# Side-chain replacements in a nanobody against a SnoaL-like domain

The site on this SnoaL-like domain protein from Microbacteriaceae posed a mixed chemical problem. Acidic side chains, which are costly to bury without polar partners, lay alongside aromatic and aliphatic groups that favor nonpolar contact.

Target sequence: MATTETYDIYDAATVPPVVAQYMVAQGDGTDPETIAQAFTSDAHVNDEGIDYNGEDGVRAWLNKTVGESTYTTTLTGQRQDGPDKWTVIAHLEGDFPGGVVDLPFRFTLRGDKIAKLIIAF

Starting nanobody: EVQLQASGGGLVQAGGSLRLSCAASRSISSFIYMGWYRQAPGKQRELVASITGLDEINYPDSVKGRFAISRDNAENTVYLQMNSLKPEDTAVYYCNTYTYRGGDFWGQGTQVTVSS

In silico complex, binder last:
Amino acid sequence: MATTETYDIYDAATVPPVVAQYMVAQGDGTDPETIAQAFTSDAHVNDEGIDYNGEDGVRAWLNKTVGESTYTTTLTGQRQDGPDKWTVIAHLEGDFPGGVVDLPFRFTLRGDKIAKLIIAF
Amino acid sequence: EVQLQASGGGLVQAGGSLRLSCAASRSISSFIYMGWYRQAPGKQRELVASITGLDEINYPDSVKGRFAISRDNAENTVYLQMNSLKPEDTAVYYCNTYTYRGGDFWGQGTQVTVSS
Repeated sequence: MATTETYDIYDAATVPPVVAQYMVAQGDGTDPETIAQAFTSDAHVNDEGIDYNGEDGVRAWLNKTVGESTYTTTLTGQRQDGPDKWTVIAHLEGDFPGGVVDLPFRFTLRGDKIAKLIIAF
Repeated sequence: EVQLQASGGGLVQAGGSLRLSCAASRSISSFIYMGWYRQAPGKQRELVASITGLDEINYPDSVKGRFAISRDNAENTVYLQMNSLKPEDTAVYYCNTYTYRGGDFWGQGTQVTVSS
């Protein structure tokens, strides 16, 4: 049976607060150390096929990626994939070929923190 | 940092075929864009095929119907199948990718020479 991949319209008030906070903070000049507090001490991030693990890995990733974008970003979609699993769709517009792309951010939460984040199509 | 390794170029007679490969050092499933460009002596580099992370494919009219781009995520490789080759297809062919974090990356060129 074929499944249609669909998302609800993004509304920051209806996703977990830590998800909404991360999606804003990554691009608004928030200090990477402050953003790191949103992640569990054993968090796992996979971004562009690269794994970053634990406090040191997440800190390195944040220092590398926060505030680095030349894109305009609009959060356009959300979906709850499980009790502690959420996907947010970031619509990026920039000067790359094609000019637009929808990029999924896939969160696994533990309590009020991010335990896993996968950024991939 | 993404490293791209293009291969498969060579000498071929008009009407022949070649398949170019572009192997990436990381998973291509996360790339916004993968493309093939070519540059002949004295000309500007031009797009000949592209495929996005969502499998949207584009060709210019000059190669449409003759060239086909594809990708193999398990092998981290993008291919360009070139059929019905003409002498005017002679060029150095480059693969390129665009990532949302690192921007623009290019492979080394592979020479394609089509003899009449």

All structures and outcomes came from computational modelling, and none was measured. Numbering is sequential along each chain, without an antibody scheme. Every replacement was in the binder, and each candidate was compared with the reference, the best design up to that point.

## Tyrosine 33 to leucine

Replacing tyrosine 33 with leucine left predicted affinity essentially unchanged. Both side chains rested against the target's Pro97 from CDR1, suggesting that this contact did not require a ring. The binder's Thr99 and Tyr100 lost contacts with the target's Tyr71 at no evident cost. The starting design remained the reference.

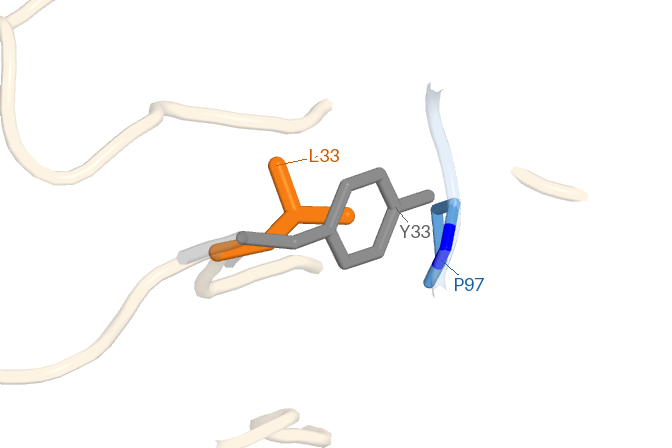
Tyrosine 33 to leucine beside Pro97, with the old side chain in gray, the new in orange and the target in blue. Throughout, dashed lines are the polar contacts of just the one model drawn; some don't hold up in repeat predictions, and the text doesn't count them.

## Phenylalanine 31 to valine, isoleucine 32 to phenylalanine, tyrosine 100 to tryptophan and arginine 101 to phenylalanine

This candidate underperformed greatly in silico and yielded no reliable complex. In the reference, CDR3 residues Tyr100 and Arg101 had made a hydrogen bond and a salt bridge, respectively, with the target's Asp47. Losing these, or crowding by the larger side chains at 32 and 100, may have contributed, but the effects were inseparable.

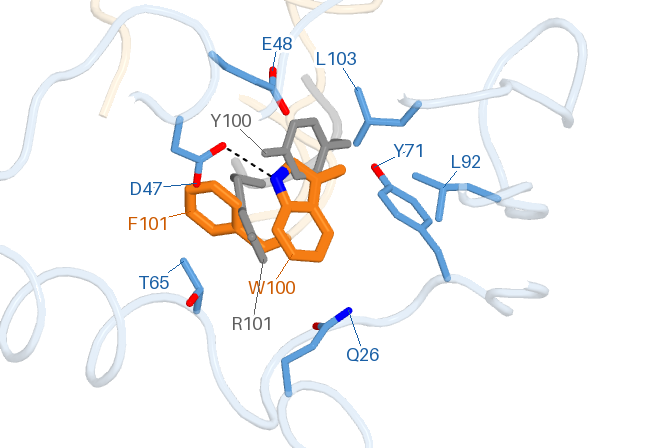
Tyrosine 100 to tryptophan and arginine 101 to phenylalanine near target Asp47, Glu48 and Tyr71.

## Serine 29 to threonine

Changing serine 29 to threonine made no clear difference to predicted affinity. The CDR1 serine had only grazed the target's Phe121, whereas threonine formed a backbone-to-backbone hydrogen bond with it. The replacement was not kept.

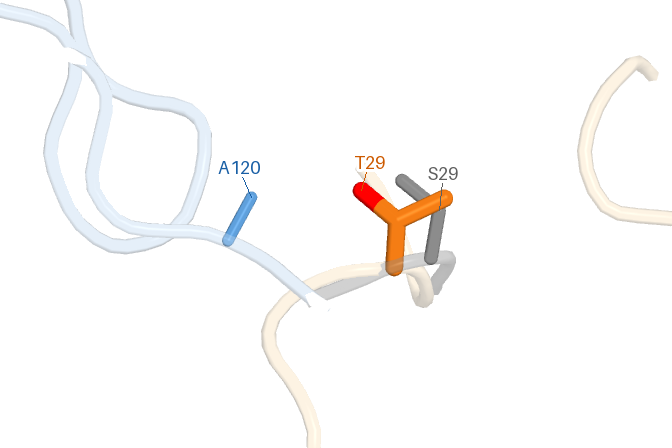
Serine 29 to threonine near target Ala120.

## Serine 30 to alanine, phenylalanine 31 to tyrosine, glycine 53 to alanine and arginine 101 to glutamate

Predicted affinity was far lower with these four replacements, and the binder could not be placed with confidence. Glutamate put a negative charge where arginine had met the target's Asp47 and Glu48. Repulsion was a plausible cause, although the accompanying changes, including one at the binder's Ser30 against target Glu48, prevented firm attribution.

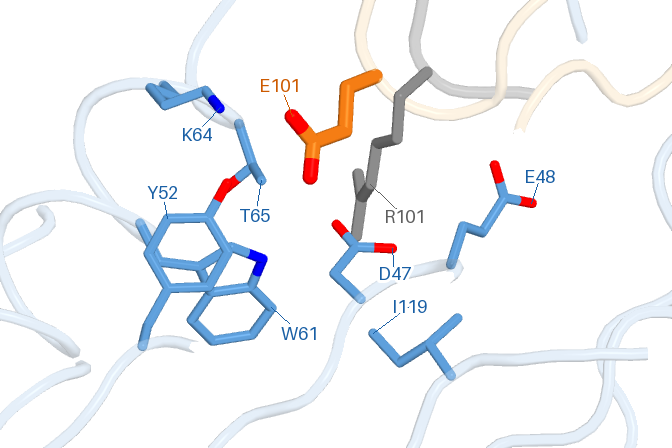
Arginine 101 to glutamate near target Asp47, Glu48 and Thr65.

## Isoleucine 32 to asparagine

The candidate with isoleucine 32 changed to asparagine underperformed in silico, with no dependable binding geometry. In CDR1, isoleucine had nestled against the target's Phe96, Val101 and Phe121. A polar amide probably suited this hydrophobic cluster poorly, giving up water without finding a hydrogen-bonding partner.

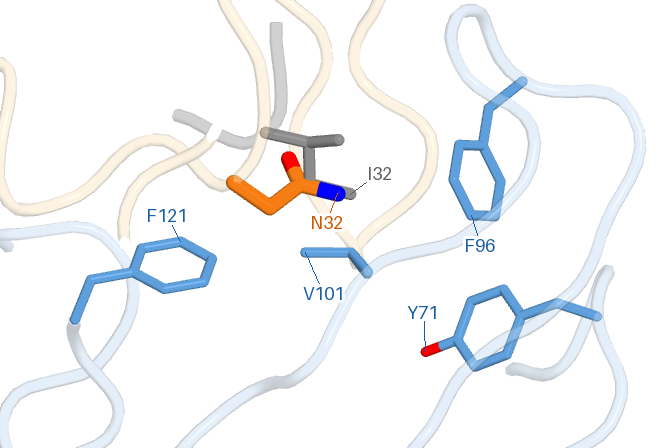
Isoleucine 32 to asparagine among target Tyr71, Phe96, Val101 and Phe121.

## Arginine 26 to methionine, tyrosine 98 to isoleucine, tyrosine 100 to serine and arginine 101 to tyrosine

Together these replacements gave far lower predicted affinity and no trustworthy complex. They removed the salt bridges from the binder's Arg26 and Arg101 to the target's Glu48 and Asp47, respectively. They also removed two CDR3 rings that had lain against the target's Tyr71 and other nonpolar groups. No single loss could be held responsible.

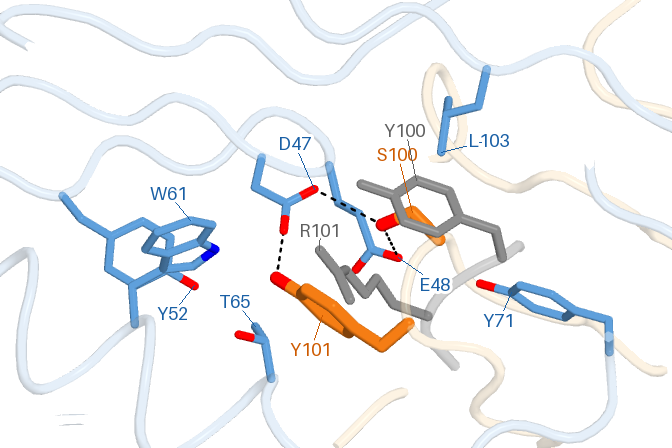
Arginine 101 to tyrosine and tyrosine 100 to serine near target Asp47, Glu48 and Tyr71.

## Tyrosine 33 to tryptophan

With tyrosine 33 changed to tryptophan, the candidate matched the reference in silico. The larger ring still met only the target's Pro97, so its extra surface apparently went unused. The binder's Thr99 lost its backbone hydrogen bond to target Tyr71, and tyrosine was retained.

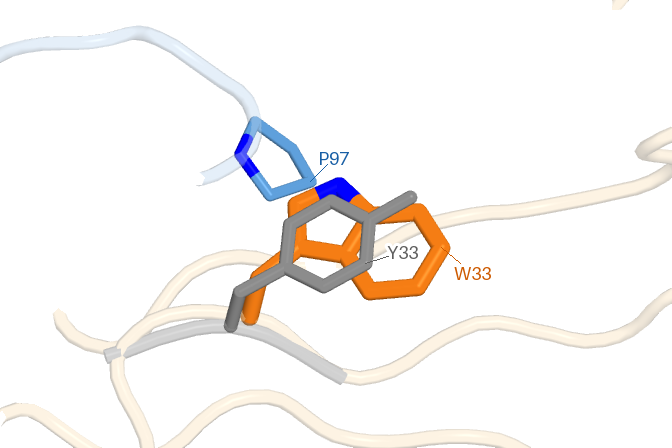
Tyrosine 33 to tryptophan beside target Pro97.

## Arginine 101 to leucine

Exchanging arginine 101 for leucine lowered predicted affinity and left the binder's placement uncertain. Arginine had contacted the target's Asp47, Glu48 and Thr65. Leucine offered nonpolar bulk but could not form the salt bridge to Asp47, which suggested that the charge mattered.

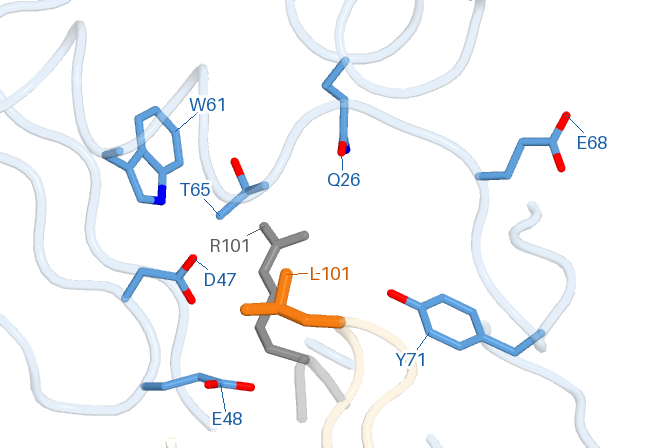
Arginine 101 to leucine near target Asp47, Glu48 and Thr65.

## Aspartate 104 to glutamate

Changing aspartate 104 to glutamate gave a candidate that outperformed the reference in silico and replaced it. Neither CDR3 residue made a steady target contact. Elsewhere, the binder's Ile32 reached the target's Tyr71, while its Tyr100 gained a hydrogen bond to the target's Ile119 backbone and lost contacts with Glu48 and Tyr71. These shifts did not clearly explain the gain.

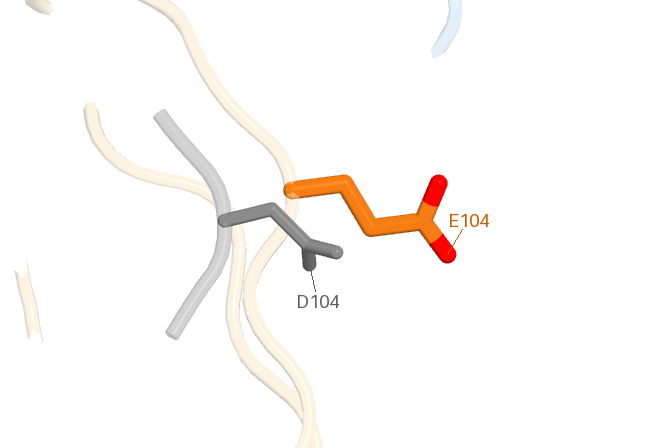
Aspartate 104 to glutamate, with no target residue close enough to be drawn.

## Leucine 54 to asparagine

Predicted affinity was far higher when leucine 54 became asparagine, and this candidate became the reference. In CDR2, leucine had leaned only on the target's Phe121. Asparagine kept that contact, added Val101 and Asp102, and hydrogen-bonded to the Asp102 backbone. The amide probably satisfied a polar group on this target strand, as leucine could not. The binder's Tyr33 also reached target Phe96, while its Tyr100 lost the hydrogen bond to target Asp47.

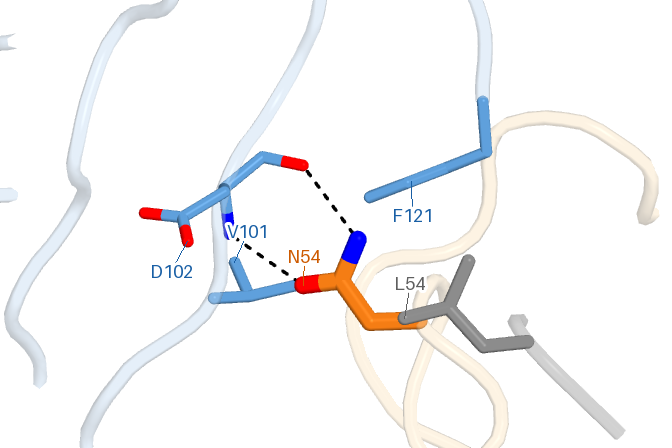
Leucine 54 to asparagine beside target Val101, Asp102 and Phe121.

## Serine 29 to asparagine

Replacing serine 29 with asparagine left the candidate level with the reference in silico, so it was not adopted. Like threonine, asparagine turned a marginal contact with the target's Phe121 into a hydrogen bond between backbones. The binder's Ile32 regained target Tyr71, while its Asn54 lost target Val101.

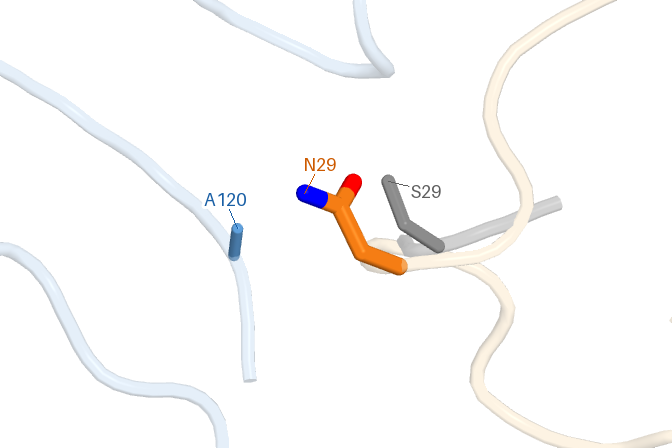
Serine 29 to asparagine near target Ala120.

## Serine 29 to asparagine, isoleucine 32 to valine, tyrosine 33 to phenylalanine and threonine 52 to asparagine

This combination outperformed the reference in silico, and all four replacements were carried forward. The binder's Val32 kept isoleucine's hydrophobic partners and added the target's Tyr71. Binder Phe33 stayed against target Phe96 and Pro97, and framework Leu47 now also reached Pro97. Binder Asn29 again bonded to the target's Phe121 backbone, while Asn52 remained peripheral. Better nonpolar packing may have helped, but only Asn29 had been tested alone, without benefit.

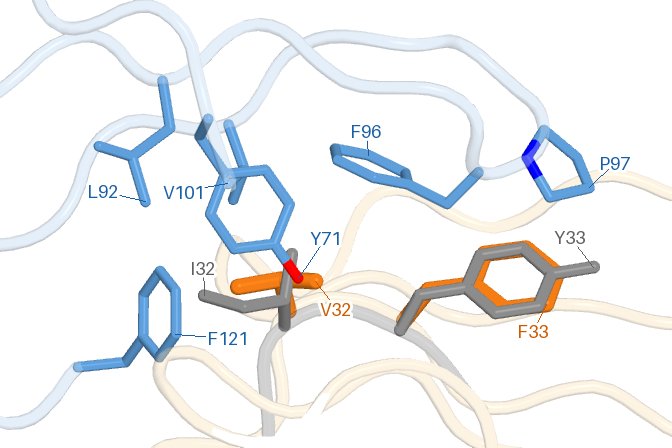
Isoleucine 32 to valine and tyrosine 33 to phenylalanine near target Tyr71, Phe96 and Pro97.

## Phenylalanine 33 to isoleucine

The change of phenylalanine 33 to isoleucine resulted in lower predicted affinity. Both residues touched the target's Phe96 and Pro97, so the contacts did not explain the decline. Since leucine had been tolerated in the starting design, isoleucine's branching near the backbone, or the altered surroundings, may have mattered.

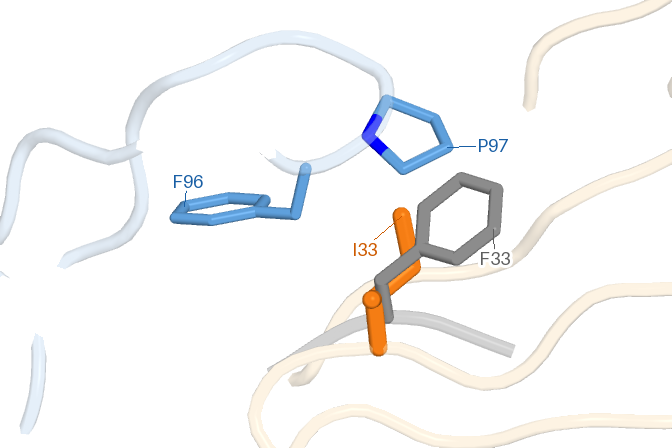
Phenylalanine 33 to isoleucine beside target Phe96 and Pro97.

## Arginine 101 to phenylalanine

Converting arginine 101 to phenylalanine produced a candidate that underperformed in silico. The ring lay against the target's Asp47, Glu48, Thr65 and Ser69, but the salt bridge to Asp47 and backbone hydrogen bond to Glu48 disappeared. As with leucine, nonpolar bulk appeared to be a poor substitute for charge.

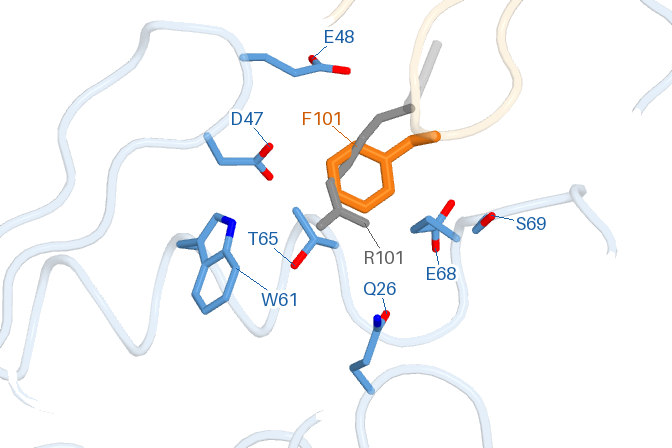
Arginine 101 to phenylalanine near target Asp47, Glu48, Thr65 and Ser69.

## Tyrosine 100 to arginine

Predicted affinity stayed about the same when tyrosine 100 became arginine. The new side chain kept contact with the target's Leu103 and Ile119, lost Tyr71, Leu92 and Phe105, and formed a salt bridge with Asp47. The binder's Arg101 switched its own salt bridge to target Glu48 and approached the like-charged target Lys64. Added charge pairing seemed to offset lost packing, and tyrosine was kept.

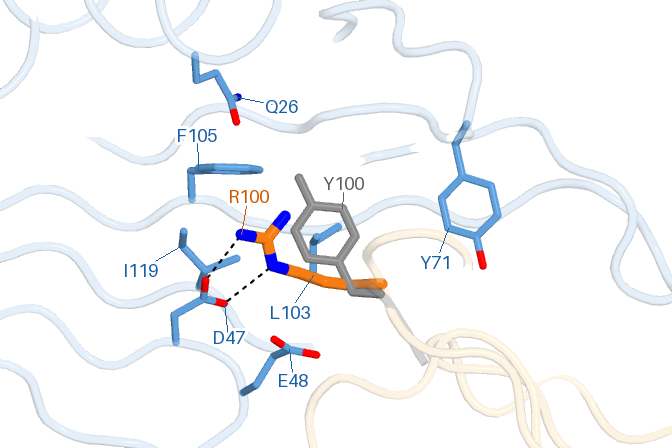
Tyrosine 100 to arginine near target Asp47, Glu48, Leu103 and Ile119.

## Asparagine 54 to leucine

Returning asparagine 54 to leucine made predicted affinity far lower. Leucine still touched the target's Val101 and Asp102 but lost Phe121 and the hydrogen bond to the Asp102 backbone. The binder's Phe33 and Leu47 also lost contacts with target Phe96 and Pro97, respectively. The reversal supported the importance of the amide.

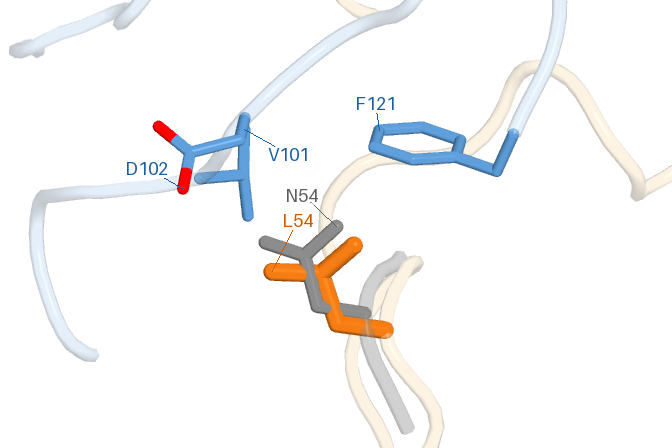
Asparagine 54 to leucine beside target Val101, Asp102 and Phe121.

## Arginine 26 to serine, serine 27 to valine, serine 30 to lysine and valine 32 to glutamate

These CDR1 replacements underperformed by a wide margin in silico, leaving no credible complex. Binder residues 26 and 27 had been marginal in the reference, and Ser30 had rested on the target's Glu48. Glutamate introduced charge where valine had met the target's Tyr71, Phe96, Val101 and Phe121. That was a likely liability, though it was not isolated.

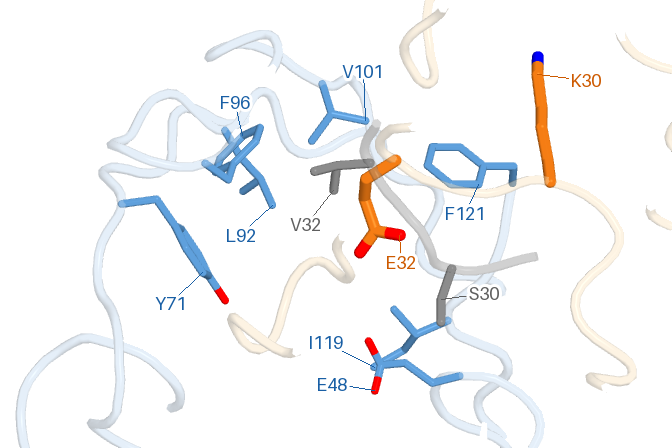
Valine 32 to glutamate and serine 30 to lysine near target Glu48, Phe96 and Phe121.

## The resulting design and the target's preferences

The best design carried Asn29, Val32, Phe33, Asn52, Asn54 and Glu104. It far outperformed the starting nanobody in silico, with a confidently predicted interface.

Final nanobody: EVQLQASGGGLVQAGGSLRLSCAASRSINSFVFMGWYRQAPGKQRELVASINGNDEINYPDSVKGRFAISRDNAENTVYLQMNSLKPEDTAVYYCNTYTYRGGEFWGQGTQVTVSS

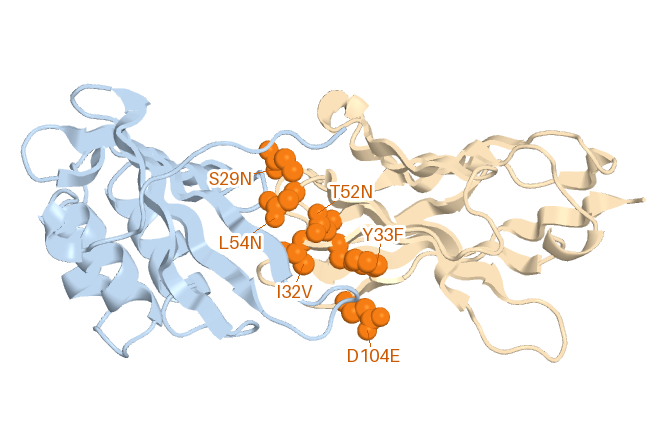
The final complex, with the target in pale blue, the binder in pale orange and side chains differing from the start as orange spheres.

The predictions favored asparagine at binder position 54, bonded to the target's Asp102 backbone, and arginine at 101, paired with the target's acidic Asp47 and Glu48 region. They favored a compact aliphatic residue at 32, against target Tyr71, Phe96, Val101 and Phe121, and phenylalanine over isoleucine at 33, against target Phe96 and Pro97. Position 100 accepted tyrosine or arginine, both reaching target Leu103 and Ile119. Position 29 was permissive, and glutamate was preferred at 104 for unclear reasons. The modelling argued against leucine at 54, nonpolar residues at 101 and a polar residue at 32, and, less certainly, against negative charge at 32 or 101.